# Binding a Strand Edge on a Bacterial SHSP Domain

An exposed strand edge poses a chemical problem: its backbone needs hydrogen-bond partners in the right geometry, while the nonpolar and charged side chains around it need partners of their own. Here a nanobody meets such a site on a bacterial small heat shock protein (SHSP) domain-containing protein. All structures and binding outcomes below are computed, not measured.

Target sequence: MDDFDRRILEEFKELERQMGRMLRSSSLSRAIPMTSTSGWQPAVDVYETTEDIIVLMDTAGIEIKHLAITAENKRITVEGRRNLPKRGNVCCIHQLEIEMGYFKRTISFPVSVKFSEPAFSCQNGILEIRLPKENKSCSVP

Starting nanobody: EVQLVESGGGVVQPGGSLRLSCVASRITFRLHNMAWYRQTPGNQRDWLATIPKGGLRMYADSVKGRFTVSRDNAKNTVYLQMNSLRPEDTALYYCRDANTNYWGQGTLVTVSS

Here is the predicted structure of the unmutated complex.
Amino acid sequence: MDDFDRRILEEFKELERQMGRMLRSSSLSRAIPMTSTSGWQPAVDVYETTEDIIVLMDTAGIEIKHLAITAENKRITVEGRRNLPKRGNVCCIHQLEIEMGYFKRTISFPVSVKFSEPAFSCQNGILEIRLPKENKSCSVP
Amino acid sequence: EVQLVESGGGVVQPGGSLRLSCVASRITFRLHNMAWYRQTPGNQRDWLATIPKGGLRMYADSVKGRFTVSRDNAKNTVYLQMNSLRPEDTALYYCRDANTNYWGQGTLVTVSS
């Protein structure tokens, strides 16, 4: 195996290792949905780059103008409501799995950010909130 | 050059409400991130709320539930609705355009018994 091929394999292994270091979303909330008093919980991923904290939230069916974010130190709390279109003349229900109604999700990260300078976008029902870090460096896991 | 003019400040009793306005000119307002700050004498300006383009609202924890930020892109205006005012809310309130880093002159809010 020549050095070029070995370096490509090592770079691929490093990418796999970096992906393995990414925190899984707070999916433990799926294990205790019956005890939640905050309504349902949208799925969330949190990434850190050199310059930003990036929060991705599944907001399909949620109007952005009805979301509110509260910022505190190293965390944000996102509140909103998901209301899906009504179906006319329903006579029986065979399955209900889509979570709707009020939600409130608190998201923490390990660094301080500039809450006065956010960027956001929403594409295909995924809300991205980008928050510049106070210090431009990556955290050590 | 960017111009931001705040208004709506005044004297109000504790528990009262005020609505601040900030009218922007000479910018494409709908594309800009607008924010509110306040300052007491001898202190740095404190961030209160931000409303980016697209209207997502962000608040400092200290004003959560009492203050509401909003914008009207047709009027080039950003608003701060302040409810349940307390004496510690007494300050000079500033509007900021985060994209250009321009500040208004400020509007004074006094909460006194």

Numbering is sequential along each chain and follows no antibody scheme. Initially, binder R57, Y59 and D61 pair backbone to backbone with target I69 and A71. Binder L56 lies against target I64, L67, I69 and F120, and binder R96 forms a salt bridge with target E117. Each round mutates the running best, at first the starting nanobody.

## Around target E117

Round 1 makes A98R in CDR3, and the modelled complex seems more tightly bound. Alanine has no steady target contact, whereas arginine lies against target E117 and forms a salt bridge with it. The pose also shifts: binder T50 gains a hydrogen bond to E117, and binder W47 moves from target A71 and F115 to E117 and P118. The longer side chain's reach plausibly helps. A98R is carried forward.

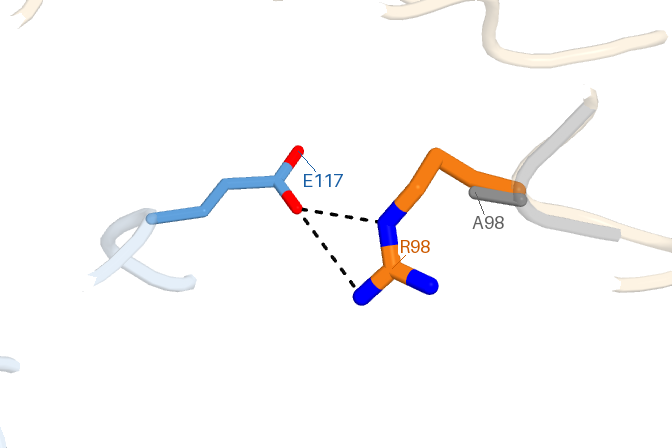
A98R near target E117, with the old binder laid onto the new pose, the old side chain gray, the new one orange and the target blue. Each close-up shows one of several predicted models, with close polar atoms joined by dashes; the text goes by what most predictions agree on, which may be fewer bonds.

Round 2 pairs T50D with R98P and is predicted to bind far worse than the running best. Both original residues contact target E117, and the variant has no reliable pose. Aspartate may repel the glutamate and proline may distort CDR3, but their effects cannot be separated.

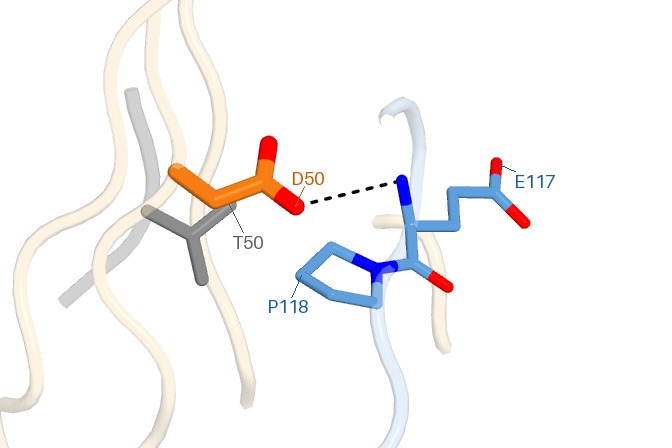
T50D near target E117 and P118.

## CDR2 and the nonpolar patch

In round 3, L56W with M58I pushes predicted binding sharply downward. Tryptophan keeps leucine's partners and adds target L127, while isoleucine retains target I69 and F120 but loses E117 and P118. Binder R57 also loses its hydrogen bond to the target K65 backbone and its contact with A68. Added bulk or branching may disturb the strand, though neither mutation is tested alone.

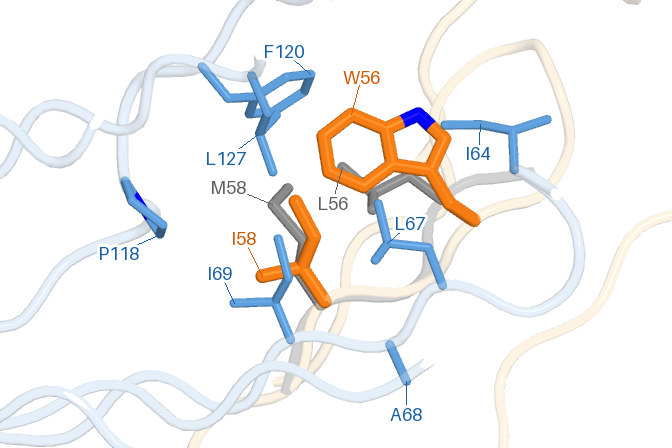
L56W and M58I among target I64, L67, I69, P118, F120 and L127.

With G55N in round 4, the modelled complex seems much more loosely bound. Glycine only grazes target I64, K65 and L67. Asparagine rests against K65, and binder R57 loses contact with target A68. Glycine permits backbone angles that strain other residues, and this loop may need them.

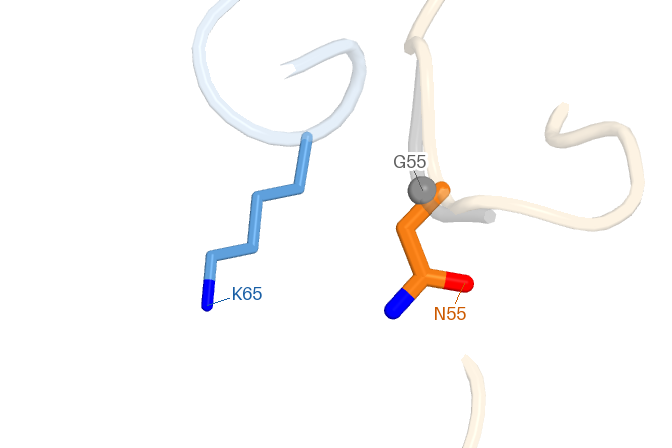
G55N beside target K65.

Round 5 combines L31I and N33M in CDR1 and is predicted to bind better than the running best. Position 31 has no steady target contact before or after, but methionine, unlike asparagine, reaches target F120. Binder L56 gains target L127, binder W47 returns to its starting partners, and binder T50 loses its hydrogen bond to target E117. Covering the aromatic ring with a flexible, nonpolar chain may explain the gain, although N33M is not isolated. Both mutations are carried forward.

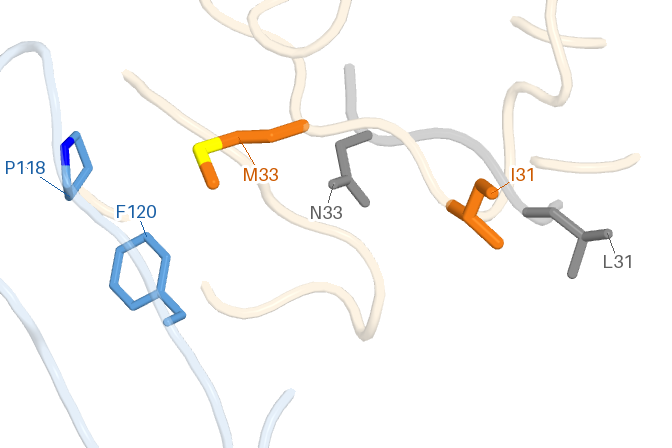
N33M and L31I with target P118 and F120.

Round 6 tries G55N on this new background, and it pushes predicted binding steeply downward. Where glycine brushes target I64 and K65, asparagine leaves the binder without a dependable pose. The CDR1 changes apparently do not relieve the constraint on this loop.

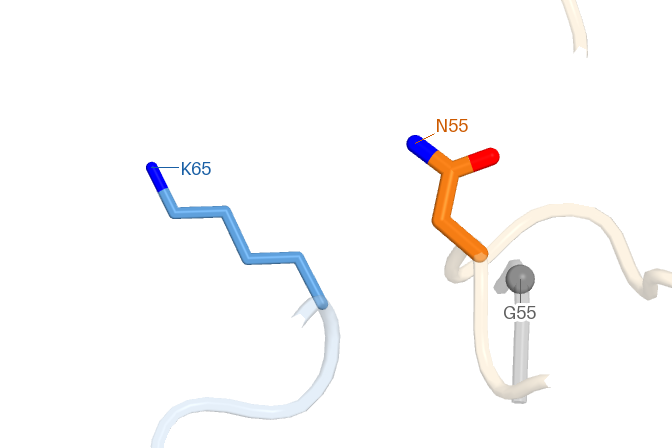
G55N near target K65.

## The strand edge and its flanks

With R57K in round 7, the computed complex seems far more loosely bound. Arginine hydrogen-bonds to the target H66 backbone while its own backbone pairs with target L67 and I69. The lysine variant cannot be placed confidently. Positive charge alone seems insufficient, perhaps because lysine lacks arginine's reach and flat array of hydrogen-bond donors.

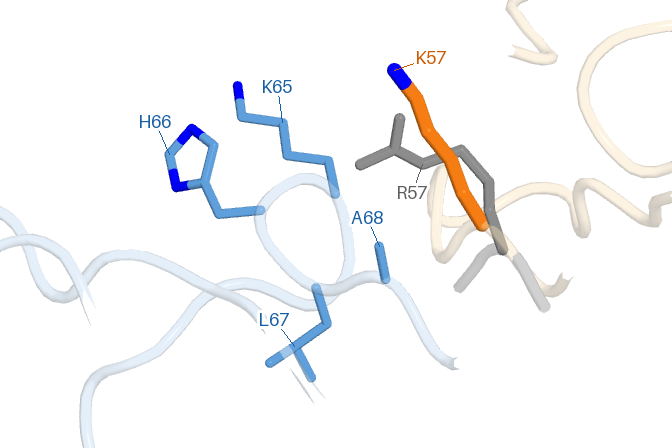
R57K beside target K65, H66, L67 and A68.

Round 8 makes Y59T, which is expected to bind about as well as the running best. Threonine preserves tyrosine's backbone pairing with target I69 and A71, so the ring appears dispensable. Binder R96 and R98 regain salt bridges to target E117, which come and go between models, and R98 bonds to the target P118 backbone, without net benefit. Y59 stays.

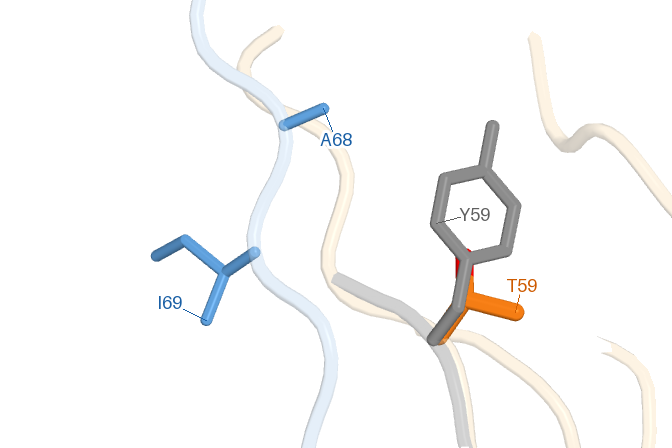
Y59T beside target A68 and I69.

In round 9, G54S with R57Y drives predicted binding far downward. Position 54 trades faint contact with target I64 and K65 for faint contact with F120. Tyrosine loses arginine's hydrogen bonds and merely skims target I69. Despite some gains elsewhere, binder M33 and L56 let go of target F120 and L127, respectively. Lost strand pairing is a plausible cause, but either mutation could contribute.

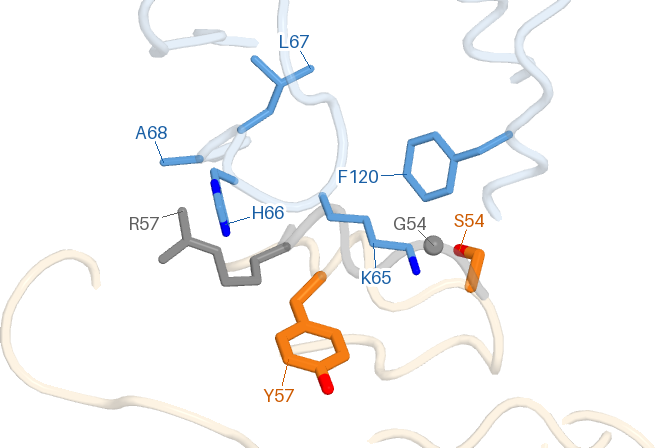
R57Y and G54S with target K65, H66, L67, A68 and F120.

With R98G in round 10, the modelled complex seems much more loosely bound. Arginine hydrogen-bonds to the target S116 backbone and lies against E117, and glycine does neither. Other contacts rearrange: binder Y37 gains a bond to target S116, for example, while binder M33 leaves target F120 and binder R57 unpairs from target L67. A substantial side chain here may steady the whole interface.

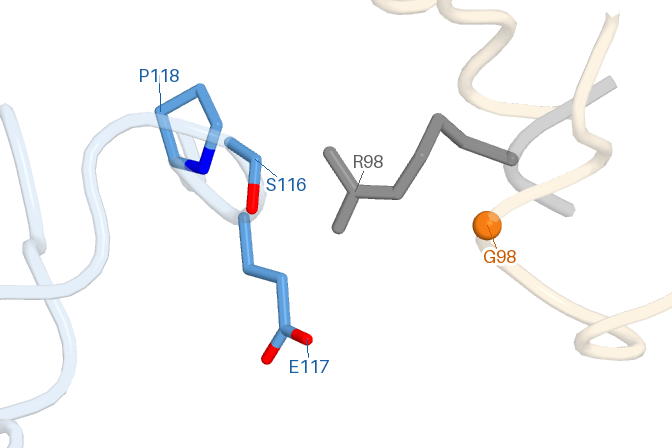
R98G near target S116, E117 and P118.

Round 11 introduces G55F, predicted to bind far worse than the running best. Glycine's light touch on target I64 and K65 becomes packing against K65. An aromatic ring fares as poorly as an amide, suggesting that the difficulty is having a side chain here at all.

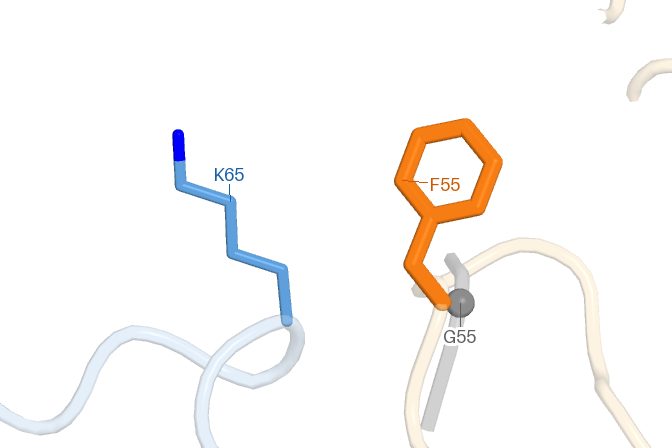
G55F beside target K65.

In round 12, Y59L pushes computed binding sharply downward. Tyrosine pairs with the backbone of target I69 and A71, but leucine yields no trustworthy pose, so contacts cannot explain the loss. Tyrosine and threonine both favor strand conformations more than leucine does, which may matter here.

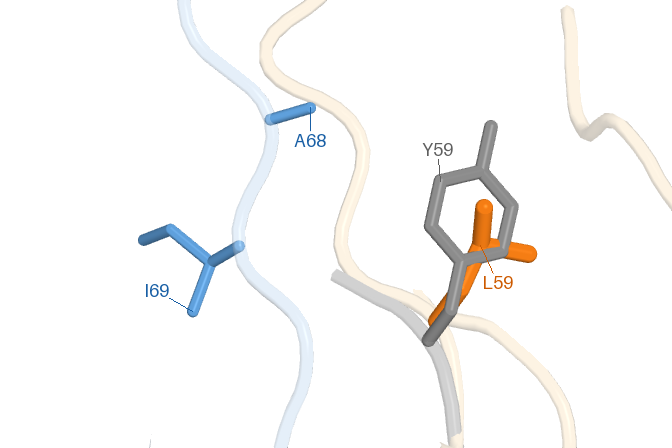
Y59L beside target A68 and I69.

With R57L in round 13, the predicted complex seems far more loosely bound. Arginine's bonds to target H66, L67 and I69 give way to an uncertain pose. Leucine's side chain cannot donate a hydrogen bond, and the lysine result suggests that even a donor needs the appropriate shape.

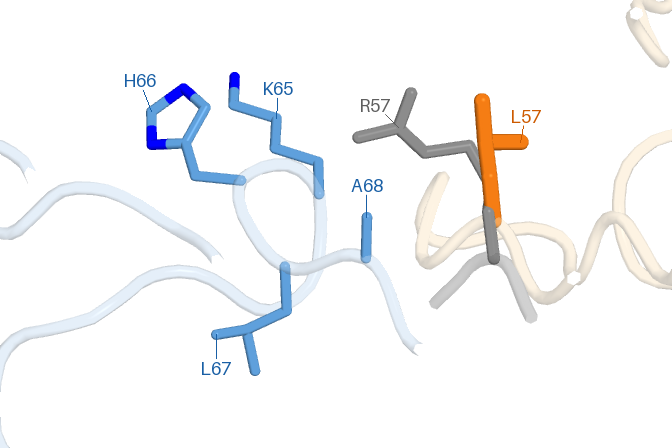
R57L beside target K65, H66, L67 and A68.

Round 14 combines R57I and Y59S and is expected to bind far worse than the running best. Both original residues pair with the target strand, and no reliable pose emerges without them. The change at position 57 might suffice, given the earlier rounds, so serine's effect remains unknown.

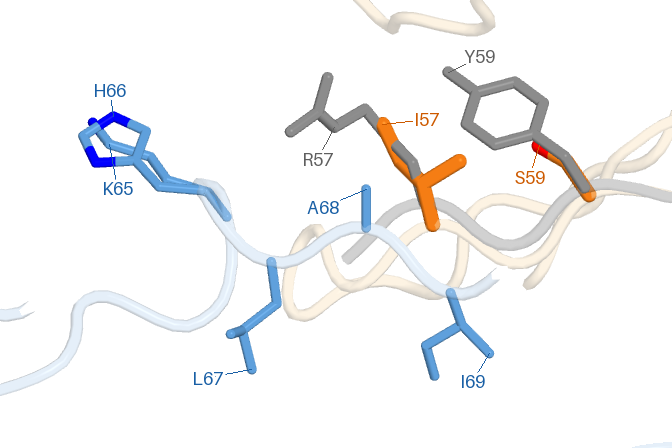
R57I and Y59S, laid onto the earlier design's pose, along target K65 through I69.

## The CDR2 turn

In round 15, G54M pushes predicted binding upward. Glycine only brushes target I64 and K65, whereas methionine settles against I64, F120 and S121. Its flexible chain probably covers more of the nonpolar patch already engaged by binder M33 and L56, and contacts elsewhere are unchanged. G54M is carried forward.

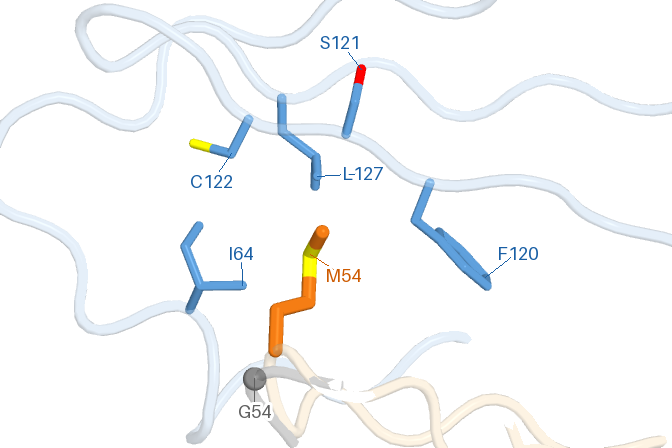
G54M among target I64, F120, S121, C122 and L127.

With G55D in round 16, the modelled complex seems more loosely bound. Aspartate presses against target K65, which glycine only grazes, but forms no salt bridge, and binder L56 loses target L67 and I69. The penalty is milder than for asparagine or phenylalanine, perhaps through charge attraction or the changed background. Adjacent glycines can differ greatly in what they tolerate.

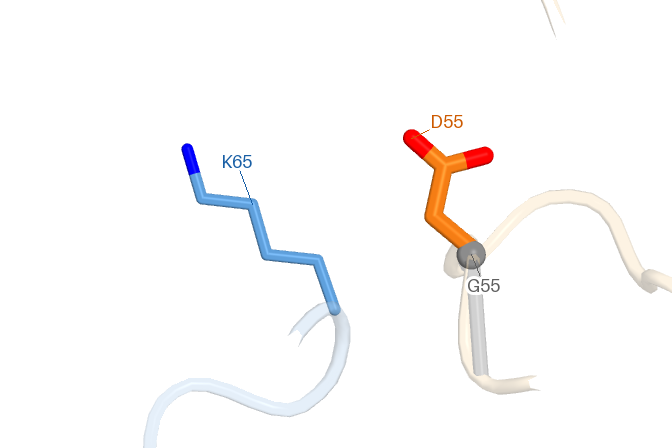
G55D beside target K65.

## The paired strand and CDR3

Round 17 pairs R57Y with Y59R and is predicted to bind worse than the running best. Both positions keep their backbone pairing, while tyrosine adds contact with target A68 and the new arginine hydrogen-bonds to target T70. However, the bond to target H66 disappears, and binder L56 loses target I69. These losses may outweigh the gains, including extra packing by binder T50 and M58, but neither mutation is isolated.

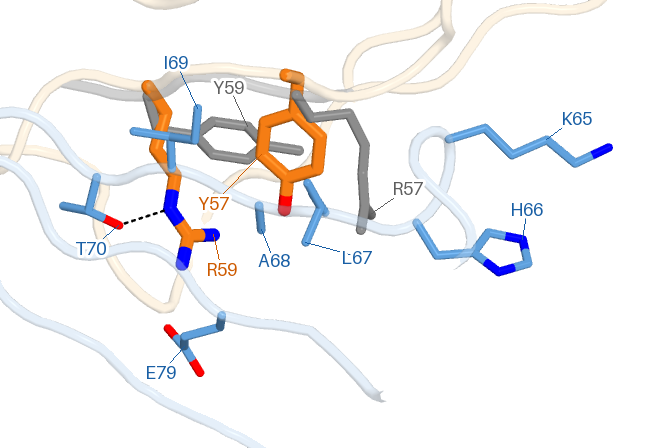
R57Y and Y59R with target K65 through T70 and E79.

In round 18, R98Y leaves predicted binding essentially where it is. Tyrosine gives up the salt bridge to target E117 but still lies against that residue, keeps the hydrogen bond to the target S116 backbone and adds packing there. Reach and hydrogen bonding therefore seem able to serve without charge. R98 stays.

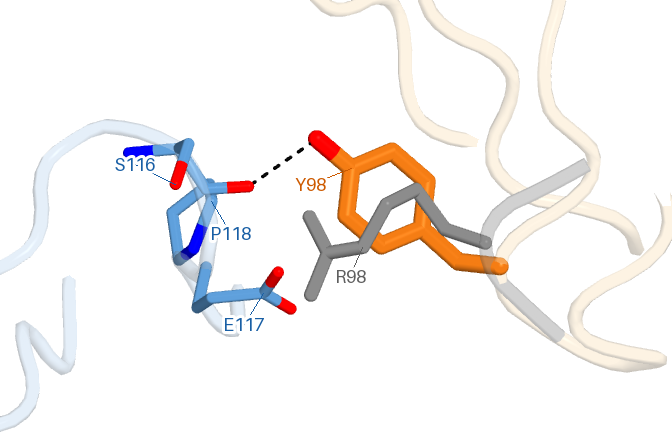
R98Y near target S116, E117 and P118.

## The whole interface

The overall best design carries L31I, N33M, G54M and A98R, and is predicted to bind far better than the start, with a confidently modelled interface.

Final nanobody: EVQLVESGGGVVQPGGSLRLSCVASRITFRIHMMAWYRQTPGNQRDWLATIPKMGLRMYADSVKGRFTVSRDNAKNTVYLQMNSLRPEDTALYYCRDRNTNYWGQGTLVTVSS

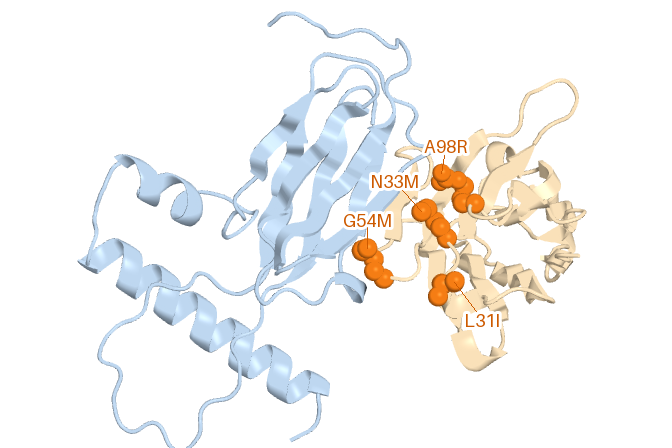
The whole final complex, with the target pale blue, the binder pale orange and side chains that differ from the start as orange spheres.

The predictions favor a binder that pairs positions 57, 59 and 61 with the backbone of target L67, I69 and A71. They prefer arginine at 57, which also reaches the target H66 backbone, and accept tyrosine or threonine at 59. Around target I64, I69 and F120, they favor flexible nonpolar side chains, supplied by binder M33, M54, L56 and M58. Beside target S116 and E117, binder position 98 does best with a long hydrogen-bond donor, either arginine or tyrosine.

The predictions argue against replacing binder G55 or R57, placing leucine at 59 or removing the side chain at 98. They also disfavor the pairs L56W with M58I and T50D with R98P. On this site, added contacts appear to help only when the CDR2 turn and strand pairing stay intact.